A histidine sat in a loop of our target, amid a binding site made mostly of helices. That target was a DoxX family protein from Gordonia, or possibly one domain of it.

The target's sequence: MSLLAGAGRALTGLPYIRMGYASASAPGPRVEMAAPLLDKVRAVVPLPVDDAVLVRASGGAMVVGGTMVASSLATRSGAALVAATLVPTTLAGHAFWKETDPAARTQMRTQFLKNTAMLGGLLVIAGST

Our starting design, a minibinder of 63 residues: VELPHGLLVQAFAIQHERGRRATERELRRLERRLAEVDDGEEAAAIERAIRSTRKILPSSLFP

Predicted starting complex, target first:
């Protein structure tokens, strides 16, 4: 196992650990940001828990996946888990197409694009042999 | 691919934190300015800027 690849996995996983922990422990505005998406999901499947519980759980999954990547113990599965949390996070938090305020829309669009780049890299890692 | 991707994620996380701090500073500046103005039209313009800035702040959370 290359030292450079191990450094890459640590650099990839650590920010998700930090941010997943923040979402799990003190979700703050994330709960309100997630509500429109979660309401749409509830139209199709039952989600019998509060929005706050779901946001915290997503944060916990991000911590677990980030740790799996950073530790090199289960890198492919960890990348897939982080990717799975990143998709709803991006749709909930950075839905720039719904935002009418130009400054907020620009910020959301920038973050959406950054998240799609991060998702692409996670998928490459998850699909590696 | 792990190293270039890891470096990209780190760069985004750092840029996010810097942007969040800048947005918080701008919000405080606007709030101080609002407390100083007497003109109702100017106060309303500042209040609109505050609302816009507050909308940016949640989306500055990484990821």
């Amino acid at each position: 196992m290359s030292l450079l690849a191990g450094a890459g996995r640590a650099l990839t996983g650590l920010p998700y650990i930090r941010m997943g922990y923040a979402s799990a422990s003190a979700p703050g505005p994330r709960v309100e940001m997630a509500a429109p998406l979660l309401d749409k999901v509830r139209a199709v499947v039952p989600l019998p828990v509060d929005d706050a519980v779901l946001v915290r759980a997503s944060g916990g999954a991000m911590v677990v996946g980030g740790t799996m990547v950073a530790s090199s113990l289960a890198t492919r599965s960890g990348a897939a888990l982080v990717a799975a949390t990143l998709v709803p996070t991006t749709l909930a938090g950075h839905a720039f197409w719904k935002e009418t305020d130009p400054a907020a829309r620009t910020q959301m669009r920038t973050q959406f694009l950054k998240n799609t780049a991060m998702l692409g890299g996670l998928l490459v890692i998850a699909g590696s042999t | 691919v792990e190293l270039p991707h890891g470096l990209l994620v780190q760069a985004f996380a750092i840029q996010h934190e810097r942007g969040r701090r800048a947005t918080e500073r701008e919000l405080r500046r606007l709030e101080r300015r609002l407390a100083e103005v007497d003109d109702g039209e100017e106060a309303a313009a500042i209040e609109r800027a505050i609302r816009s800035t507050r909308k940016i702040l949640p989306s500055s959370l990484f990821p």

Every structure and outcome you'll hear about was predicted by computer, and none came from an assay.

The binder's first helix lay along the target's Leu11, Thr12, Pro15 and Met118, while its second helix and tail reached toward that histidine, His94. Each variant was built on the best design so far, which I'll call the working design.

We began with Glu24 to Lys and Pro58 to Leu. This variant should bind the target far more tightly than the start. In the second helix, Leu58 kept proline's contact with the target's Met33 and added Pro29, while Lys24 had no lasting partner. The tail shifted too: the binder's Phe62 left the target's Pro15, Met19 and Met118 for a pocket of Arg30, Met33, Thr89, Ala92 and Gly93. Leucine's reach and freer backbone may have helped, but the swaps weren't tested apart. Both entered the working design.

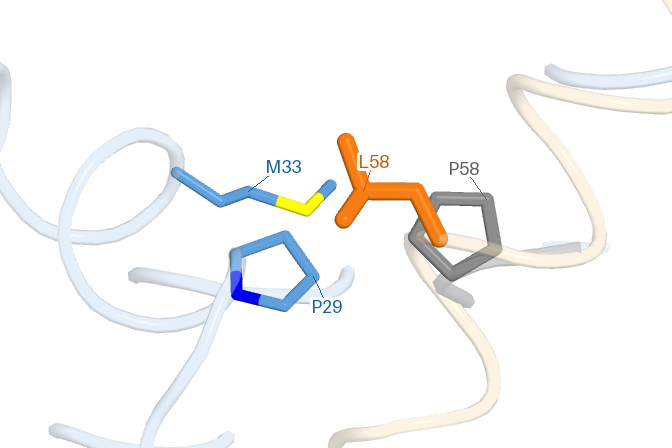
Pro58 to Leu beside the target's Pro29 and Met33, with the old side chain gray, the new one orange and target residues blue. In every panel, a dashed line is a polar contact in that particular model; the discussion ignores those that don't recur across predictions.

Computed for Leu3 to Asn with Phe62 to Leu: much weaker binding. Leu3 had rested on the target's Leu4, Ala7 and Gly8, a poor setting for a polar amide, and Phe62 had occupied the pocket. No reliable pose emerged, so I couldn't describe new contacts. We dropped both swaps.

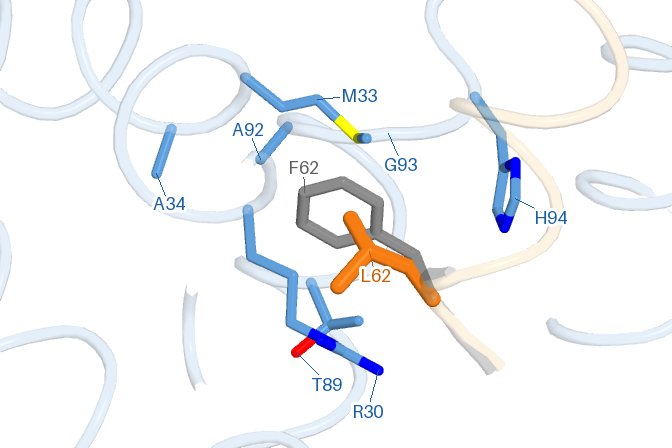
Phe62 to Leu among the target's Arg30, Met33, Thr89 and Gly93.

With Phe12 to Met, Ser52 to Ala and Phe62 to Leu introduced, predicted affinity fell. Met12 kept the target's Lys114 and Met118 as partners. But Ala52, lacking a hydroxyl, gave up the hydrogen bond to the target's Asp101, and the smaller Leu62 missed Gly93. Either loss could have mattered, and the working design stood.

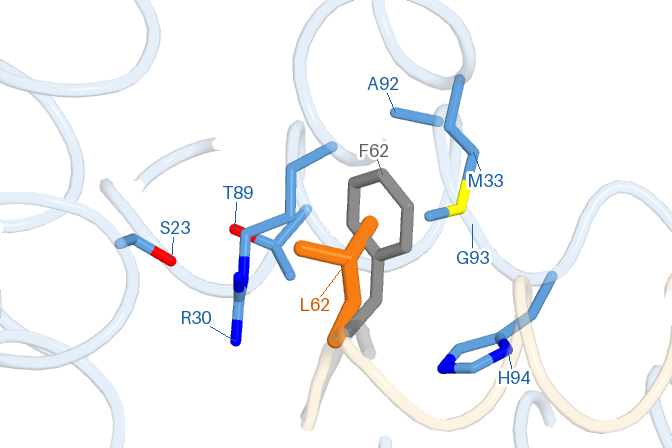
Phe62 to Leu with the target's Met33, Thr89, Ala92 and Gly93.

The His5 to Glu variant's modelled grip was far looser than before. In the first helix, His5 had nestled against the target's Thr12, Met118 and Gly121; with glutamate, no trustworthy pose was found. I inferred that this uncharged patch took poorly to a carboxylate. Histidine stayed.

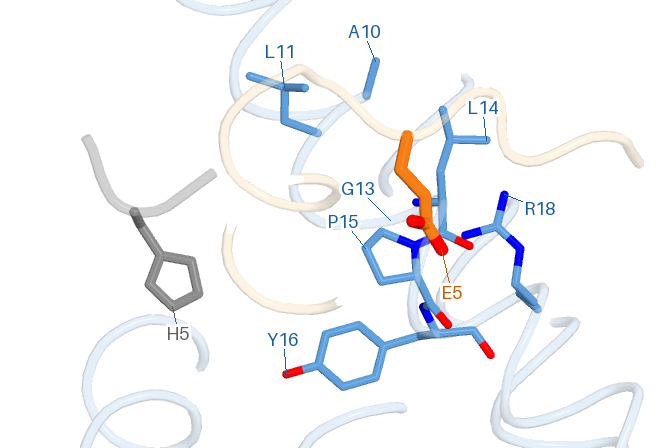
His5 to Glu, with the variant laid onto the earlier design's pose and the target's Leu11, Pro15 and Tyr16 drawn.

If I had to sum up the prediction for Leu3 to Tyr, Val9 to Ile and Phe62 to Tyr, it'd be "much worse." Tyr3 added the target's Leu11, Ile9 traded Thr12 for Met118, and Tyr62 kept the pocket while hydrogen bonding to Arg30's backbone. Those contacts didn't explain the decline, and we kept none of the swaps.

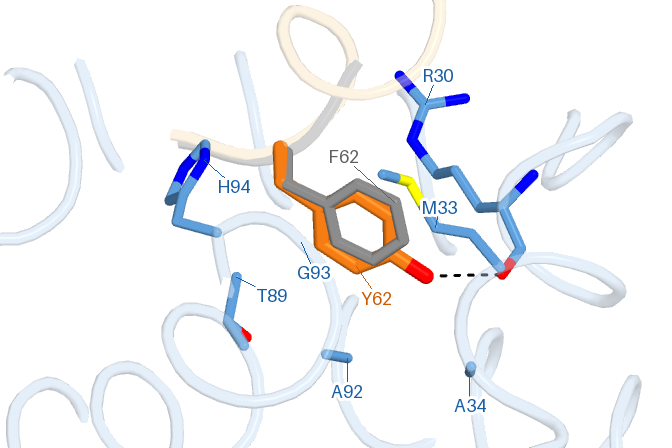
Phe62 to Tyr among the target's Arg30, Met33 and Thr89.

The variant with Val1 to Tyr and Leu3 to Ile should bind less tightly than the working design. At the binder's tip, Tyr1 lost valine's contact with the target's Val124. Ile3, branched nearer the backbone, held the target's Leu4 but not Ala7 or Gly8. That end seemed less well seated, and we set the pair aside.

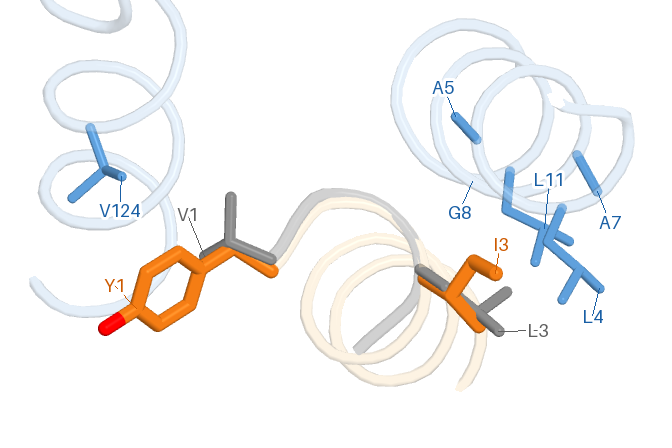
Leu3 to Ile and Val1 to Tyr near the target's Leu4, Ala7, Gly8 and Val124.

Computed for Leu58 to Trp with Phe62 to Ile: weaker binding. The bulky Trp58 exchanged the target's Met33 for Glu32, a less natural partner for a greasy ring. Ile62 exchanged Ala92 for His94, and the binder's Ser59 lost its hydrogen bond to the target's Gly93 backbone. The tail's fit may have suffered; neither swap was retained.

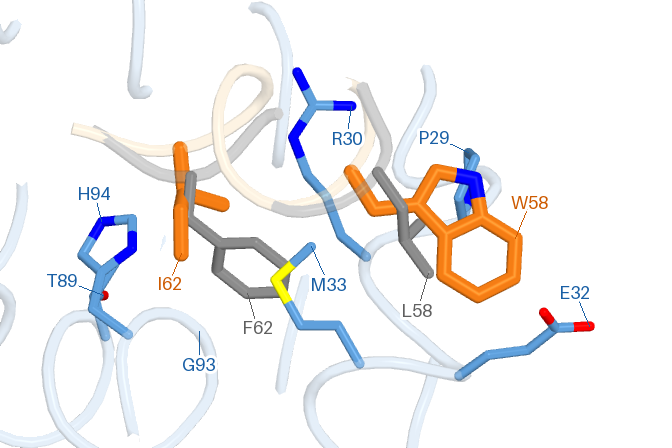
Phe62 to Ile and Leu58 to Trp near the target's Glu32, Met33 and His94.

With Val9 to Thr introduced, predicted affinity rose. Like valine, threonine lay against the target's Thr12 and Pro15, while the binder's His5 gained the target's Ile125 and its Leu8 gained Met118. Threonine offered valine's shape with a hydroxyl, perhaps suiting this partly polar spot, though no new hydrogen bond appeared. Thr9 joined the working design.

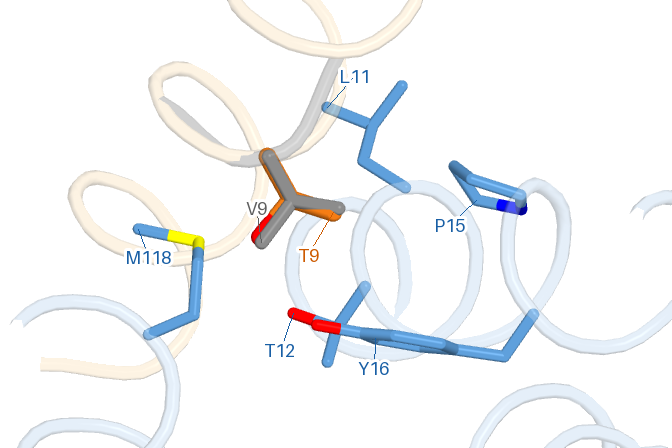
Val9 to Thr beside the target's Thr12, Pro15 and Tyr16.

With Val1 to Gly, Gln10 to Met and Asp38 to Gly, the computed grip was tighter than before. Gly1 let go of the target's Val124, and loop position 38 had no stable contact either way. Met10 added the target's Pro15 to Leu11, plausibly a good match for a flexible hydrophobic chain. The binder's Glu17 also gained a salt bridge to the target's Arg18, though Glu2 lost some packing. I couldn't apportion the credit, and all three swaps went forward.

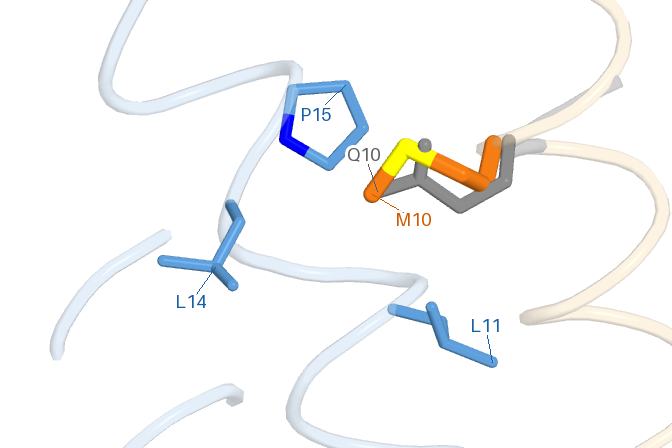
Gln10 to Met beside the target's Leu11, Leu14 and Pro15.

My word for Leu3 to Phe, as predicted, would be "neutral." Leucine by then touched only the target's Leu4, and the ring added Ala7, Gly8 and Leu11. However, the binder's Gly6 lost its backbone hydrogen bond to the target's Thr12, perhaps cancelling the gain. Leucine stayed.

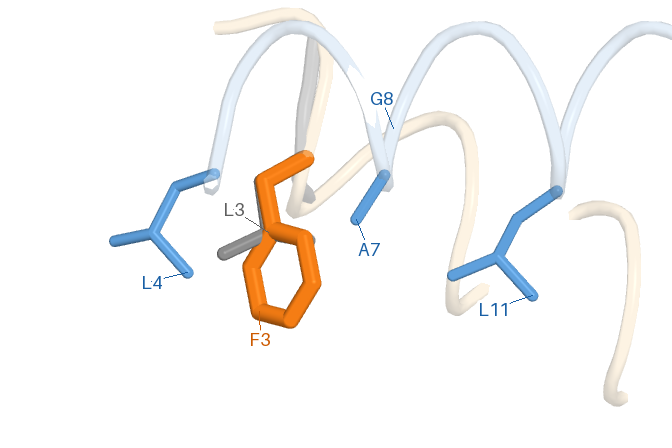
Leu3 to Phe against the target's Leu4, Ala7, Gly8 and Leu11.

The variant with Glu17 to Asp and Phe62 to Pro should bind far less tightly. The shorter Asp17 still paired with the target's Arg18. Pro62 gave up the ring's packing in the pocket, instead touching the target's Met19 and making a backbone hydrogen bond to Arg30. The vacated pocket was my likelier suspect, and we discarded both swaps.

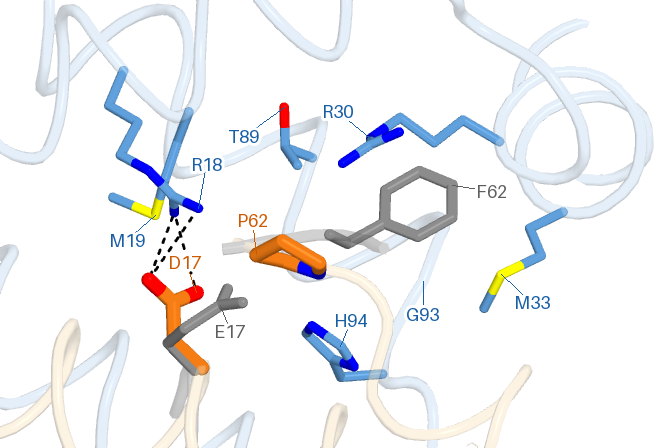
Phe62 to Pro and Glu17 to Asp with the target's Arg18, Met19 and Arg30.

Computed for Met10 to Leu, Leu61 to Met and Phe62 to Arg: much weaker binding. Leu10 fell short of the target's Pro15, while Met61 preserved the contacts with Pro29 and Arg30. Arg62 hydrogen bonded to Arg30's backbone but packed against only Met33 and Thr89, and its charge probably sat badly beside another arginine. The working design was unchanged.

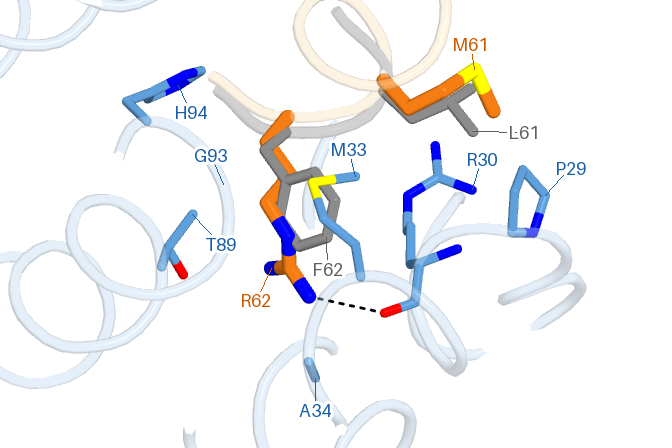
Phe62 to Arg and Leu61 to Met near the target's Pro29, Arg30 and Met33.

With Thr9 to Val and Met10 to Arg introduced, predicted affinity fell sharply. Position 9 lost the target's Thr12, Pro15, Tyr16 and Met118 and met Leu14 instead, and Arg10 found no steady partner. The helix had apparently moved. Valine had been tolerated earlier, so I suspected the charge facing the target's Leu11 and Pro15. Neither swap was kept.

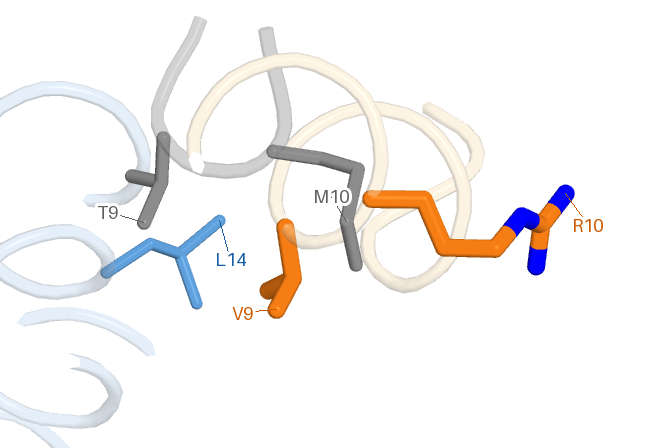
Thr9 to Val and Met10 to Arg by the target's Leu14, with the old binder laid onto the new pose.

The Phe12 to Glu variant's modelled grip was about the same as before. The ring had leaned on the target's Lys114 and Met118; glutamate lost Met118 but formed a salt bridge with Lys114. That looked like an even trade, and Phe12 remained.

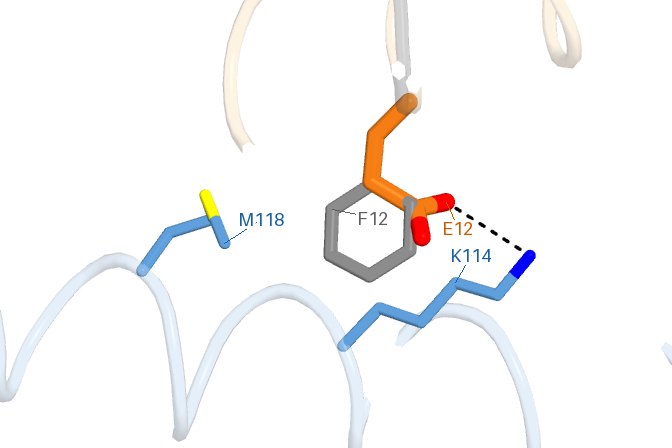
Phe12 to Glu beside the target's Lys114 and Met118.

I'd sum up Ser59 to Glu, Leu61 to Phe and Pro63 to Ser as "much worse" in the prediction. Glu59 lost serine's hydrogen bonds to the target's His94 and Gly93 backbone. Phe61 kept leucine's partners, while the terminal Ser63 retained its backbone hydrogen bonds but lost packing on the target's Met62 and Thr89. The binder's Arg20 also neared the target's like-charged Arg18. Any of these could have hurt, and we dropped the variant.

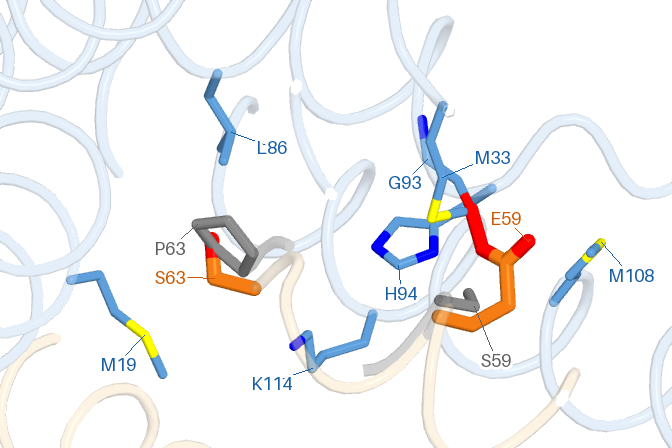
Pro63 to Ser and Ser59 to Glu near the target's Met19, Gly93 and His94.

The variant with Phe12 to Leu, Glu17 to Asp and Ile56 to Phe should bind less tightly. Leu12 and Asp17 kept their partners. In the second helix, Ile56 had fitted against the target's Ala103, Ala104 and Gln107, whereas Phe56 touched only Gln107. The ring may have been too large there, and we kept the working design.

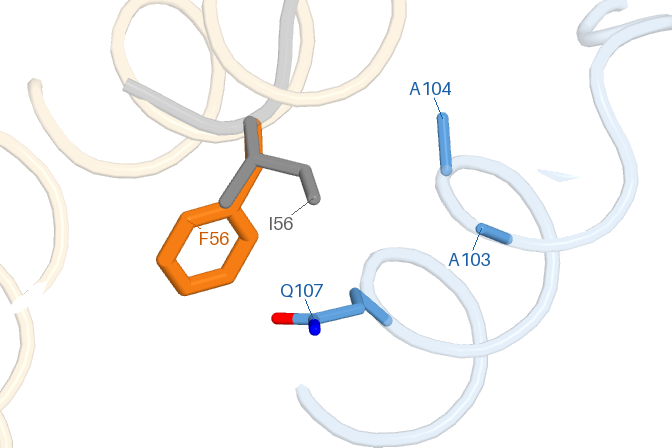
Ile56 to Phe by the target's Ala103, Ala104 and Gln107.

Computed for Glu2 to Leu with Gly6 to Ser: weaker binding. Leu2 gained the target's Ile125 but forfeited the salt bridge to Arg9. Ser6 pressed against the target's Gly8, Leu11 and Thr12 and lost glycine's backbone hydrogen bond to Thr12, suggesting little room for a side chain. Neither swap went forward.

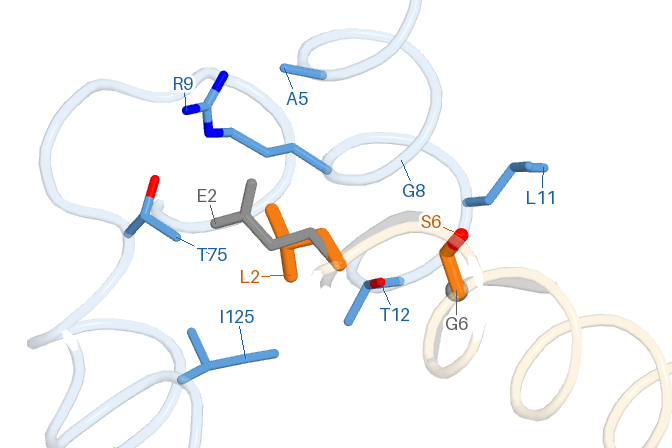
Glu2 to Leu and Gly6 to Ser near the target's Arg9, Thr12 and Ile125.

With Glu2 to His, Ala13 to Asn and Phe62 to Thr introduced, predicted affinity fell. His2 packed more widely but replaced the salt bridge to the target's Arg9 with a hydrogen bond. Asn13 stayed on the target's Pro15. The small Thr62 hydrogen bonded to the target's His94 but lost Arg30, Ala92 and Gly93, possibly a poor bargain. We passed over this variant.

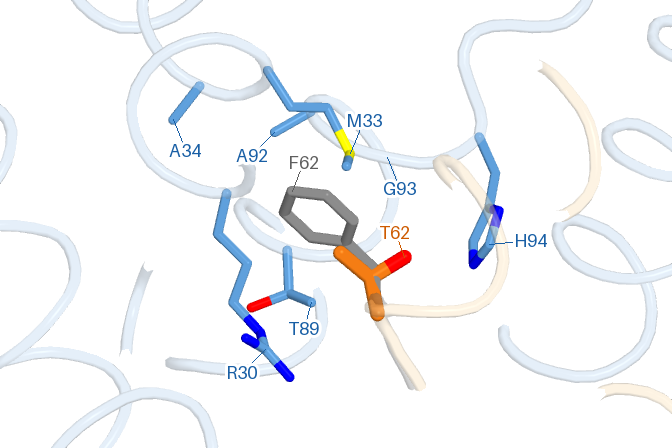
Phe62 to Thr among the target's Met33, Thr89 and His94.

The best design, then, carried Val1 to Gly, Val9 to Thr, Gln10 to Met, Glu24 to Lys, Asp38 to Gly and Pro58 to Leu. It was predicted to bind far better than the start, with a confidently modelled interface.

Its sequence: GELPHGLLTMAFAIQHERGRRATKRELRRLERRLAEVGDGEEAAAIERAIRSTRKILLSSLFP

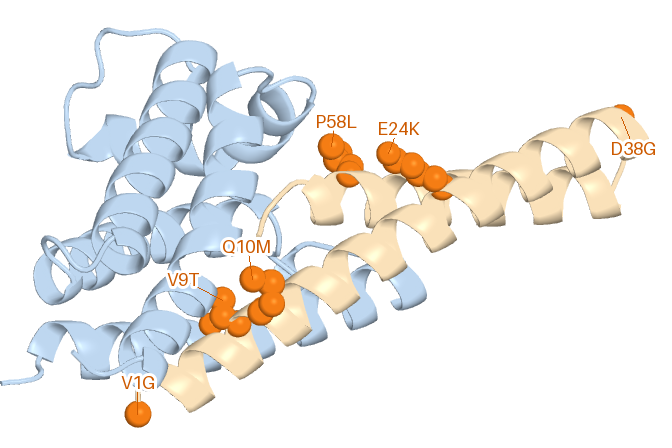
The final complex, with the target pale blue, the binder pale orange and side chains that differ from the start as orange spheres.

So what did this target want? Along the binder's first helix, the predictions favored His5 against the target's Met118, Thr9 against Thr12 and Pro15, and hydrophobic Met10 over Leu11 and Pro15. The favored design also kept tiny Gly6, with Glu2 and Glu17 paired to the target's Arg9 and Arg18. The binder's position 3 accepted leucine or phenylalanine, and position 12 a ring or an acid.

At the other end, the predictions favored medium-sized hydrophobes at binder positions 56 and 58, serines at 52 and 59 for hydrogen bonds to the target's Asp101 and His94, and Phe62 followed by Pro63. Every variant replacing Phe62 fared worse, although each carried other swaps, so that lesson remained an inference. The predictions argued most directly against an acid at binder position 5, and more tentatively against arginine at 10, big rings at 56 or 58, and giving up the phenylalanine in the pocket beside the target's Met33.